# Reading a Nanobody Interface on a Carrier Domain

## The target and its site

The target is a carrier domain-containing protein from *Brevibacillus*, perhaps one domain of a longer chain. Carrier domains are small helical proteins that ferry tethered intermediates between enzymes during biosynthesis.

MGTTNSADYGLVIKNDLAEIIKSHYGQEVDPASISNDLDIIKQYNLDSIVIMELLVTIEKRFDIQIEDDELSSELVRTIHTVVTYIQSKKR Target sequence:

The site is mostly helical, with loop residues at its edges. Greasy side chains (I49, M52, V56) lie among acids (E19, E53, E59, D68) and bases (K60, R61), with S23 and H24 nearby.

The binder is a nanobody, numbered sequentially along the chain shown. It meets the target through three loops, CDR1 to CDR3, and part of its framework.

QVQLQESGGGLVQPGGSLRLSCAASGSISSIDLVGWYRQAPGKQREPVAISVRPSITVYAEPVKGRFTISRDNAQNKVYLQMNSLKPEDTAVYYCWLKDMSTMEDSWGQGTQVTVSS Starting binder sequence:

Here is the predicted structure of the unmutated complex.
Amino acid sequence: MGTTNSADYGLVIKNDLAEIIKSHYGQEVDPASISNDLDIIKQYNLDSIVIMELLVTIEKRFDIQIEDDELSSELVRTIHTVVTYIQSKKR
Amino acid sequence: QVQLQESGGGLVQPGGSLRLSCAASGSISSIDLVGWYRQAPGKQREPVAISVRPSITVYAEPVKGRFTISRDNAQNKVYLQMNSLKPEDTAVYYCWLKDMSTMEDSWGQGTQVTVSS
Repeated sequence: MGTTNSADYGLVIKNDLAEIIKSHYGQEVDPASISNDLDIIKQYNLDSIVIMELLVTIEKRFDIQIEDDELSSELVRTIHTVVTYIQSKKR
Repeated sequence: QVQLQESGGGLVQPGGSLRLSCAASGSISSIDLVGWYRQAPGKQREPVAISVRPSITVYAEPVKGRFTISRDNAQNKVYLQMNSLKPEDTAVYYCWLKDMSTMEDSWGQGTQVTVSS
């Protein structure tokens, strides 16, 4: 299985987000229900700790380095934003 | 699979302090994410503090300035120093880590902290 395009990246991120929410908040989330344009920070009341875990998860999942000065909640506000950022780092 | 065991919980009066300890069964030196969560009766589990890369710690807002997370990688331990404790800090505290090479979470069984006059 290869993750080589924006749709594949989005699905991987949705699955990771759902697992993080389950692990940290005990809340079940169906990854398929997560729209790419949904404000996931507001929808799931993500705090700074969970946001940081998501950022590190993305970093490792996609083999990219997020500079400390780029670590911001805005990177993960929507699935679309995350995918766009990952694509910019893969070039 | 890393196993985690918490200790140091107990009953303490408001304003008091406790130090929680978490012993890991394997090396944590390569583990990017270690942390503490808590769950009060009738509430969802919530994150308390995490250590991300040795240079970054993040705290939940209610505990900021009162709690300090630290690691001892040589002894494979994670600590939570809890000062100025309040009744609302009463919860079971869980040690947690995520091995990013396997994407596996490890959770301890929890240690009870009760803050009551």

Every structure and every verdict on binding below comes from computation, not from the bench. Each mutant is built on the incumbent, the best design so far.

## The K60 edge and the greasy patch

The first mutant is V52L/S101D/M103F. In the starting design, V52 in CDR2 packs on the target's M52. In CDR3, S101 has no steady contact, and M103 packs on T57, K60 and R61. Predicted effect on affinity, V52L/S101D/M103F: beneficial. The mutant becomes the incumbent, carrying all three swaps. L52 now reaches V56 as well as M52, D101 forms a salt bridge with K60, and F103 keeps M103's contacts. A new acid facing a lysine is a plausible contributor, but the three swaps are not separated.

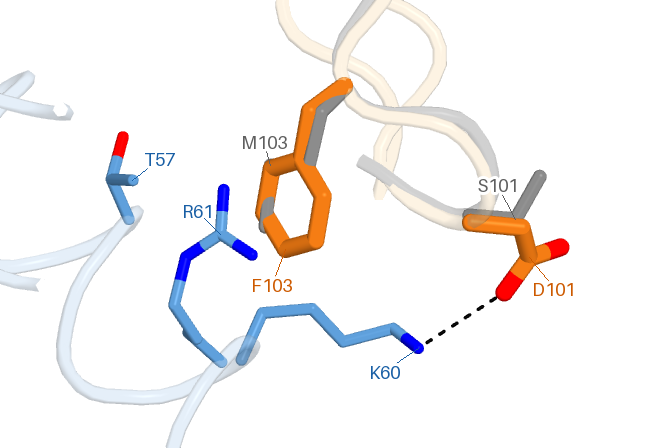
M103F and S101D in close-up, with the old side chains in gray, the new ones in orange and target residues T57, K60 and R61 in blue. Here and below, any dashes link polar atoms that lie close in one sampled model; a bond that most other predictions lack is treated as absent in the text.

## Position 105, between S23 and E53

The next mutant is D105H, a single swap in CDR3. D105 only grazes the target's S23 and sits near E53, another acid. D105H likely favors complex formation, by a large predicted margin, and is carried forward. H105 packs on I20, S23 and E53 and hydrogen-bonds to E53, while K98 gains a hydrogen bond to T57. The likely reason is that a negative charge no longer faces E53.

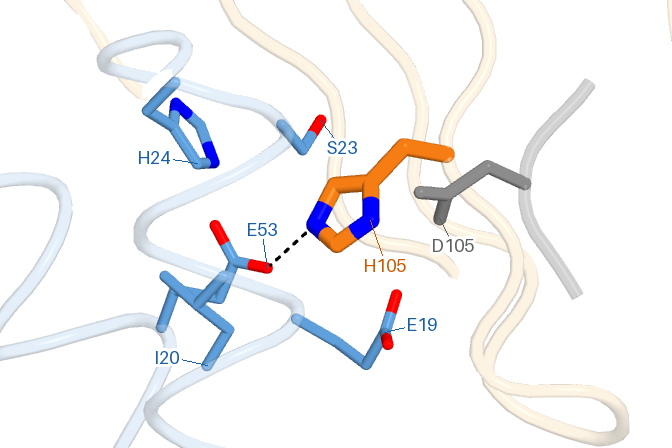
D105H in close-up, with target residues E19, I20, S23, H24 and E53.

Now D101E/F103L/H105N, all in CDR3. In the incumbent, D101 bridges to K60, F103 packs on T57, K60 and R61, and H105 makes the contacts just described. Seemingly, the triple mutant's affinity for the target is far lower than the incumbent's, so the incumbent stays. E101 keeps the salt bridge, L103 loses R61, and N105 keeps only a hydrogen bond to S23. The lost contacts with E53 may matter, though the swaps came together.

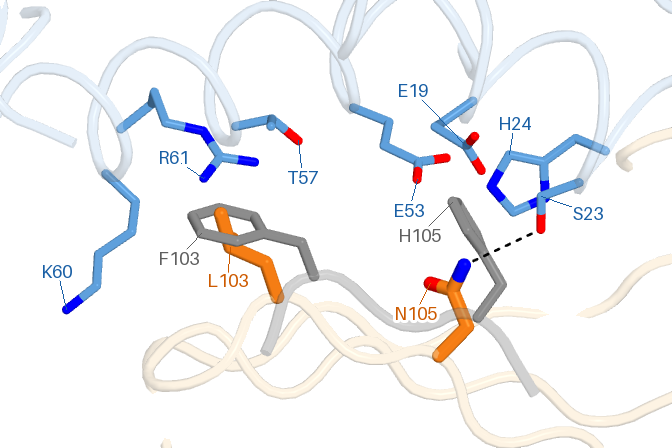
H105N and F103L in close-up, with target residues E19, S23, H24, E53, T57, K60 and R61.

Next is L33I/S55A/H105R. L33 in CDR1 packs on E53, S55 in CDR2 grazes D68, and H105 touches I20, S23 and E53. With these swaps introduced, the binder's predicted affinity for the target rises, and the mutant becomes the incumbent. I33 packs on V56 instead, and A55 has no steady contact. R105 forms salt bridges with E19 and E53 and also holds S23. In the framework, the side chains of Q44 and R45 now hydrogen-bond to the backbone of Y25 and K22, while Y37 lets go of H24. A positive charge between two acids is the natural candidate for the gain, not a proven one.

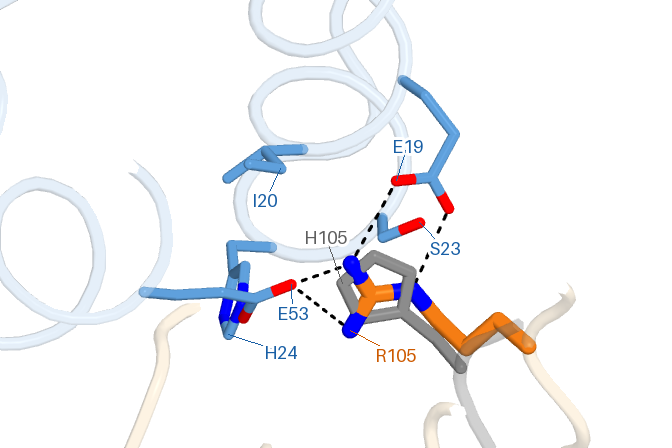
H105R in close-up, with target residues E19, I20, S23, H24 and E53.

## The greasy centre

L52D/Y59F/F103I comes next. L52 packs on the target's M52 and V56, Y59 in CDR2 brushes S48 and I49, and F103 covers T57, K60 and R61. If these swaps go ahead, the incumbent is predicted to be the better binder by far, and it stays. D52 keeps only V56, F59 still just brushes its neighbours, and I103 keeps only R61. R53, also in CDR2, loses its salt bridge with D68. A charged side chain suits a greasy patch poorly, which may explain part of the drop.

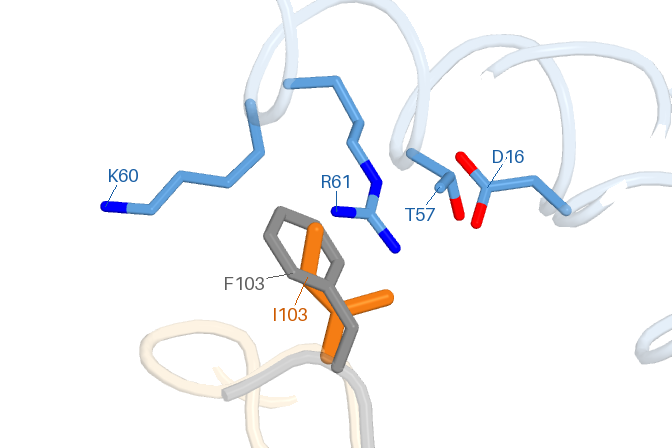
F103I in close-up, with target residues D16, T57, K60 and R61.

The next mutant is I31T/I33K/I50F. I31 in CDR1 lightly touches K60, I33 packs on V56, and I50 in CDR2 packs on I49 and E53. Predicted effect on affinity, I31T/I33K/I50F: strongly detrimental. The incumbent stays. The model does not settle on a trustworthy arrangement, so there are no new contacts to interpret. Placing a lysine's charge where I33 met V56 is one possible cause among three swaps.

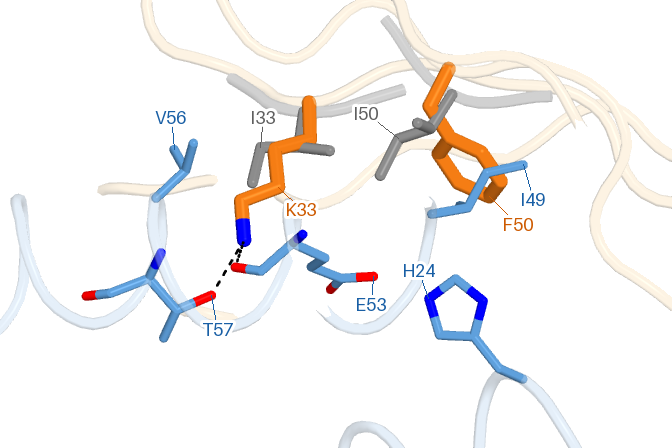
I33K and I50F in close-up, with target residues H24, I49, E53, V56 and T57.

## CDR3 against the acids

Consider A55S/F103M/R105D. A55 has no steady contact, F103 packs on T57, K60 and R61, and R105 bridges to E19 and E53 while holding S23. A55S/F103M/R105D likely disfavors complex formation, with a large predicted loss, and the incumbent stays. S55 still has no steady contact, and M103 loses R61. D105 hydrogen-bonds to S23 but puts a like charge close to E53. That reversal of charge is a reasonable suspect, though it has company here.

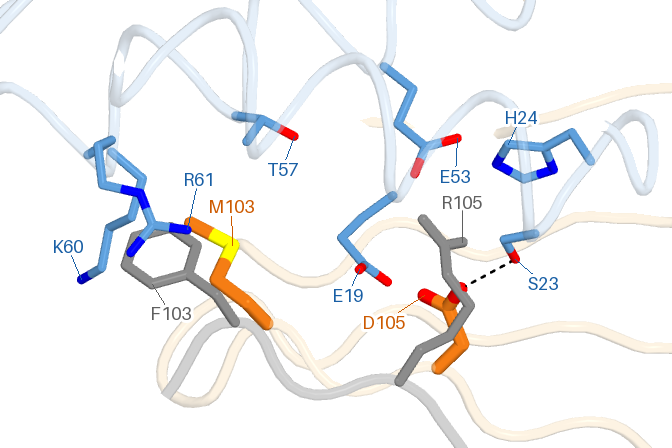
R105D and F103M in close-up, with target residues E19, S23, H24, E53, T57, K60 and R61.

R53Y/W96S/R105H follows. R53 forms salt bridges with E59 and D68 and hydrogen-bonds to the backbone of I66. W96 in CDR3 packs on H24 and E53, and R105 holds E19, E53 and S23. Seemingly, this mutant's affinity for the target is far lower than the incumbent's, which stays. Y53 and S96 have no steady contact, while H105 keeps hydrogen bonds to S23 and E53 but loses E19. Serine is too small to replace tryptophan's broad surface, a likely but unisolated part of the loss.

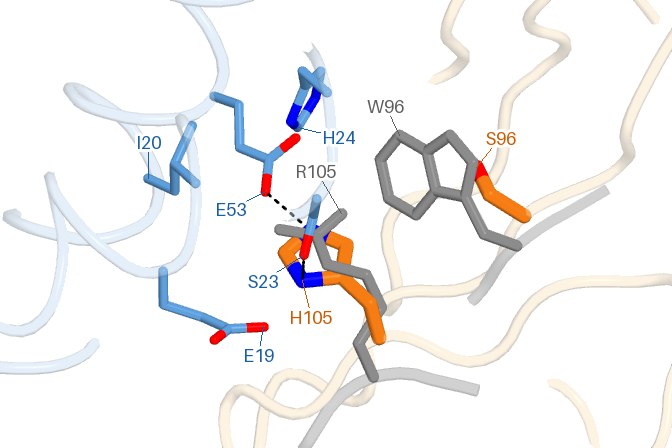
R105H and W96S in close-up, with target residues E19, I20, S23, H24 and E53.

R105N tests one swap alone, at the arginine that bridges to E19 and E53. With R105N introduced, the predicted affinity for the target falls sharply, and the incumbent stays. N105 keeps a hydrogen bond to S23 and nothing else. R45 also loses its hold on K22, H24 and Y25, while Y37 regains H24. Asparagine is polar but uncharged, so it probably cannot replace the paired salt bridges.

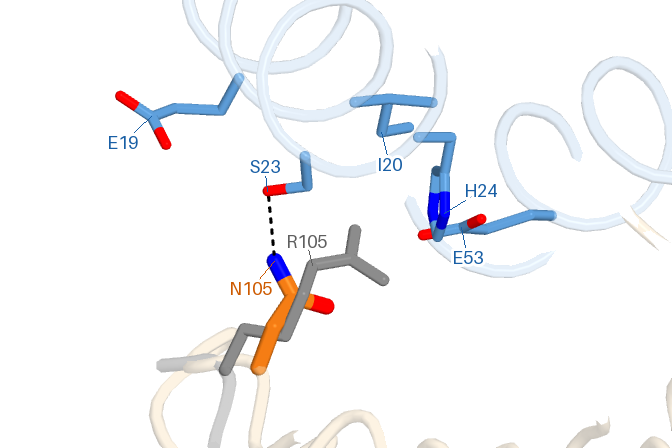
R105N in close-up, with target residues E19, I20, S23, H24 and E53.

## The CDR2 floor and K98

I50W/I56V/D101N spans two loops. I50 packs on I49 and E53, the binder's I56 brushes L71, and D101 bridges to K60. If these swaps go ahead, the incumbent is predicted to be much the better binder, and it stays. W50 keeps only I49, the binder's V56 brushes the target's M52, and N101 hydrogen-bonds to K60 without a salt bridge. Tryptophan's bulk may fit poorly at position 50, but the trial cannot single it out.

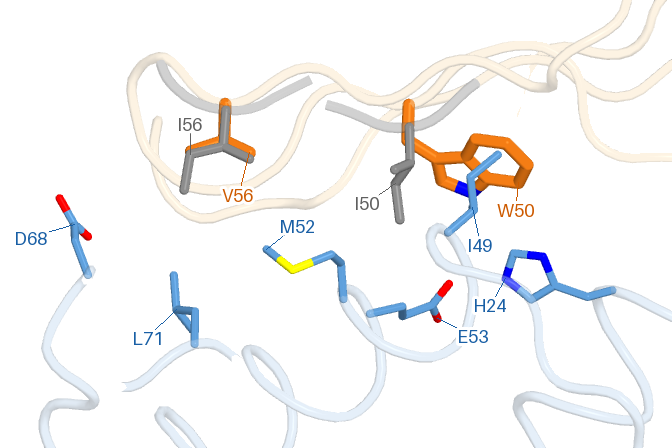
I50W and I56V in close-up, with target residues H24, I49, M52, E53, D68 and L71.

K98N is another lone swap. K98 in CDR3 forms a salt bridge with E53 and a hydrogen bond to T57. Predicted effect on affinity, K98N: strongly detrimental. The incumbent stays. N98 keeps a hydrogen bond to E53 but loses T57, and the framework contacts from Q44 and R45 loosen too. Losing the positive charge opposite E53 is the likely cause.

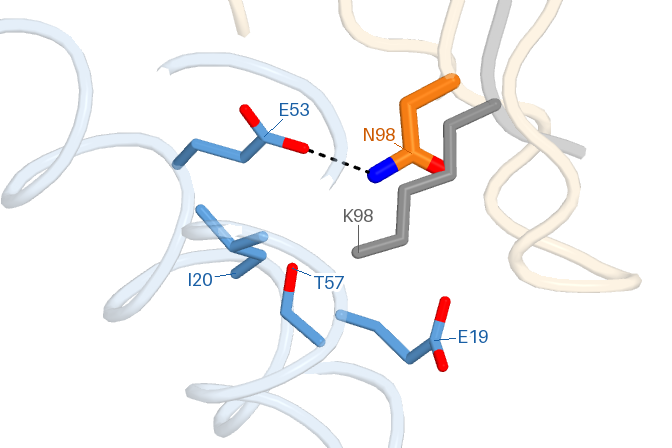
K98N in close-up, with target residues E19, I20, E53 and T57.

## Charged partners across the loops

R53S/D101G/R105S changes three charged residues: R53 facing E59 and D68, D101 facing K60, and R105 facing E19 and E53. R53S/D101G/R105S likely disfavors complex formation, again with a large predicted loss, and the incumbent stays. S53 and G101 have no steady contact, and S105 merely grazes S23. All these salt bridges vanish together, which probably explains the loss without ranking them.

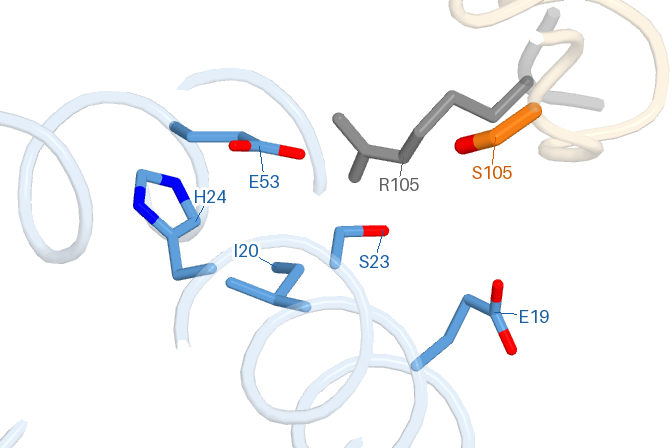
R105S in close-up, with target residues E19, I20, S23, H24 and E53.

In L52F/Y59D/D101G, L52 starts on the target's M52 and V56, Y59 brushes S48 and I49, and D101 bridges to K60. Seemingly, the mutant's affinity for the target is far lower than the incumbent's, which stays. F52 keeps both of L52's partners and D59 still only brushes its own, but G101 has no steady contact. The missing salt bridge to K60 is the clearest change, though not an isolated cause.

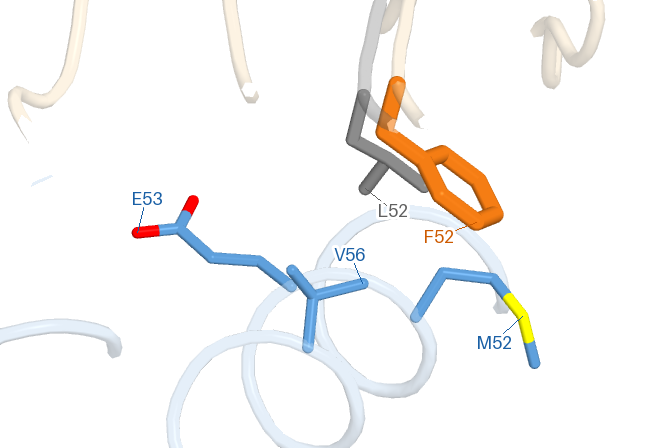
L52F in close-up, with target residues M52, E53 and V56.

R105D returns to position 105 alone, replacing the arginine that bridges to E19 and E53. With R105D introduced, the predicted affinity for the target falls steeply, and the incumbent stays. D105 keeps a hydrogen bond to S23 while sitting close to E53, and R45 loosens from K22, H24 and Y25. Like charges repel, so the reversal itself is the likely problem.

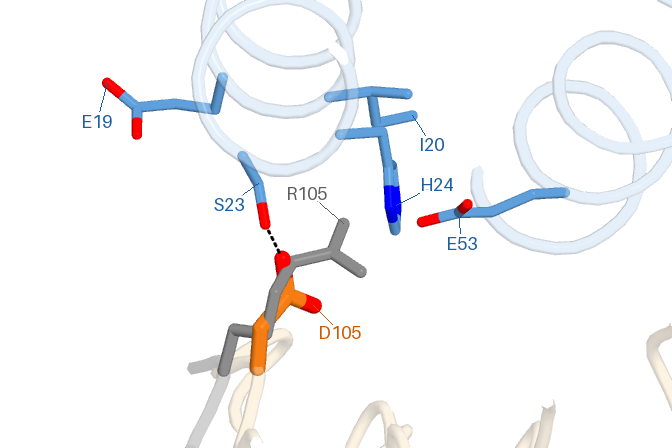
R105D in close-up, with target residues E19, I20, S23, H24 and E53.

In I31L/Y59F/R105L, I31 lightly touches K60, Y59 brushes S48 and I49, and R105 holds E19, E53 and S23. If these swaps go ahead, the incumbent is predicted to be the better binder by a wide margin, and it stays. L31 and F59 touch what their predecessors did, but L105 only grazes S23. A greasy side chain cannot pair with the acids, which probably accounts for much of the loss.

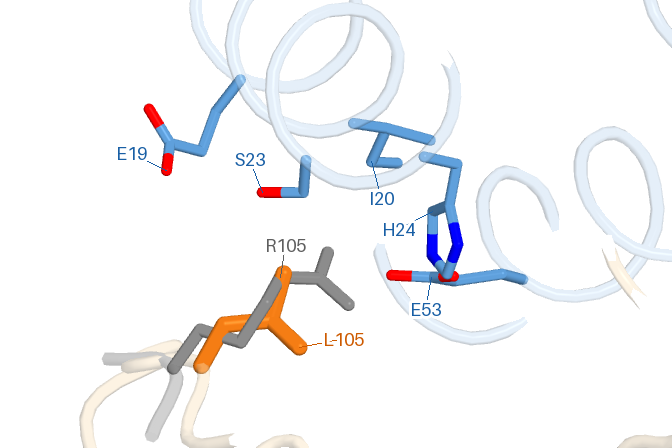
R105L in close-up, with target residues E19, I20, S23, H24 and E53.

## The rim of CDR2, and W96

Y59L changes only the tyrosine that brushes S48 and I49. Predicted effect on affinity, Y59L: none expected. The incumbent stays, with Y59 in place. L59 brushes the same two residues, and so light a contact probably leaves little to lose.

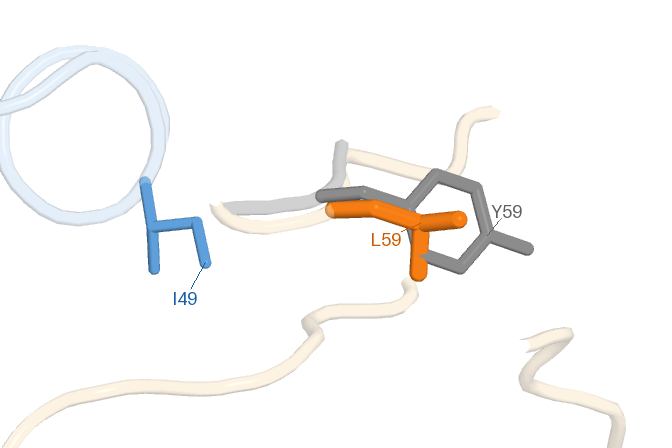
Y59L in close-up, with target residue I49.

In L52F/Y59T/W96F, L52 packs on the target's M52 and V56, Y59 brushes S48 and I49, and W96 packs on H24 and E53. L52F/Y59T/W96F likely disfavors complex formation, with a large predicted loss, and the incumbent stays. F52 spreads across I49, M52, E53 and V56, yet T59 and F96 have no steady contact. Phenylalanine is smaller than tryptophan, which may be why position 96 loses its grip.

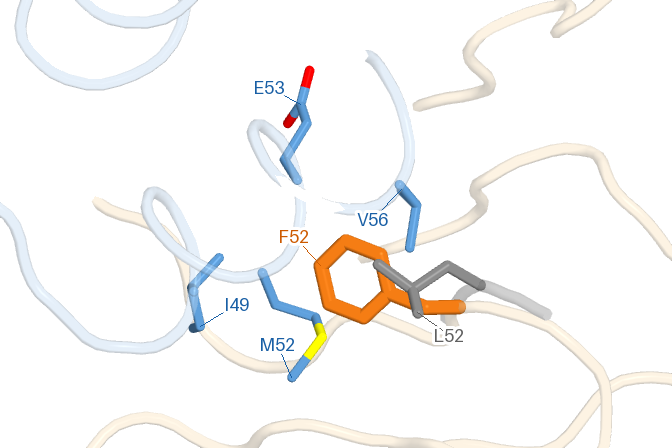
L52F in close-up, with target residues I49, M52, E53 and V56.

R53G/K98H/F103P changes R53, which holds E59, D68 and the backbone of I66; K98, which holds E53 and T57; and F103, which packs on T57, K60 and R61. Seemingly, the mutant's affinity for the target is far lower than the incumbent's, which stays. The modelled pose is too uncertain to read contacts from. Proline's rigidity may disturb the loop, but the swaps cannot be told apart.

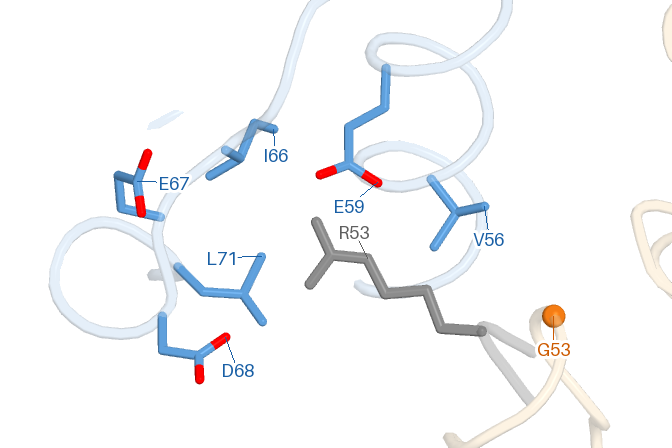
R53G in close-up, with target residues V56, E59, I66, E67, D68 and L71.

R53H tests position 53 alone, where arginine bridges to E59 and D68 and reaches the backbone of I66. With R53H introduced, the predicted affinity for the target holds about steady, and the incumbent stays, keeping R53. H53 has no steady contact, and W96 no longer packs on E53. The contacts do not explain why these losses cost so little.

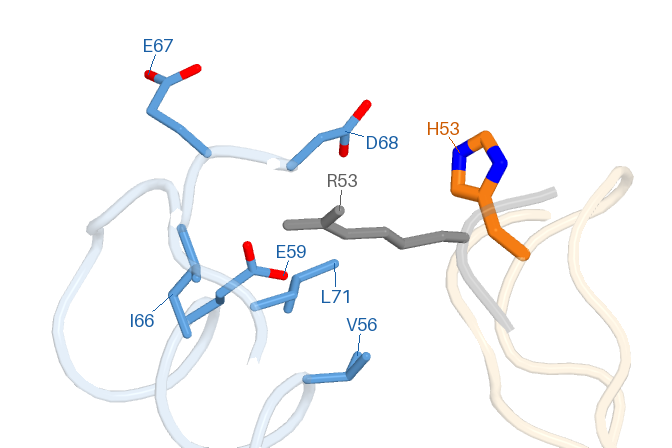
R53H in close-up, with target residues V56, E59, I66, E67, D68 and L71.

## The final design

The best design overall is the L33I/S55A/H105R mutant, which also carries V52L, S101D and M103F from earlier. It is predicted to bind far better than the starting design, through a confidently modelled interface.

QVQLQESGGGLVQPGGSLRLSCAASGSISSIDIVGWYRQAPGKQREPVAISLRPAITVYAEPVKGRFTISRDNAQNKVYLQMNSLKPEDTAVYYCWLKDMDTFERSWGQGTQVTVSS Final binder sequence:

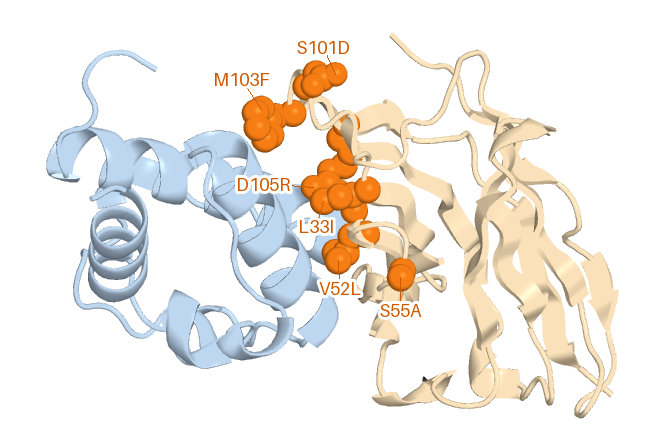
The whole final complex, with the target in pale blue, the binder in pale orange and the side chains that differ from the start as orange spheres.

## What this target wants from a binder

The predictions favor, above all, a positive charge in CDR3 facing the target's acids. At position 105, arginine is the best choice found, bridging to E19 and E53. Asparagine and aspartate each fail there alone, and serine and leucine fail in company. Histidine improves on the original aspartate, but arginine appears only alongside other swaps when it replaces histidine. At position 98, keep lysine for E53 and T57, since asparagine alone is costly.

Other preferences are less certain because the swaps came in groups. Position 101 seems to want an acid for K60. Position 96 seems to want tryptophan against H24 and E53, and position 103 phenylalanine over T57, K60 and R61. Positions 33, 50 and 52 face greasy or mixed surface, where isoleucine or leucine serves well. Avoid charge there, and don't assume that a larger ring helps.

Some positions look forgiving. Y59 can become leucine, and R53 can become histidine, with little predicted change, so a visible salt bridge is not always one the design depends on. In the framework, Q44 and R45 reach the target's backbone, and those contacts often loosen when CDR3 changes. It is sensible to check them whenever position 98 or 105 is altered.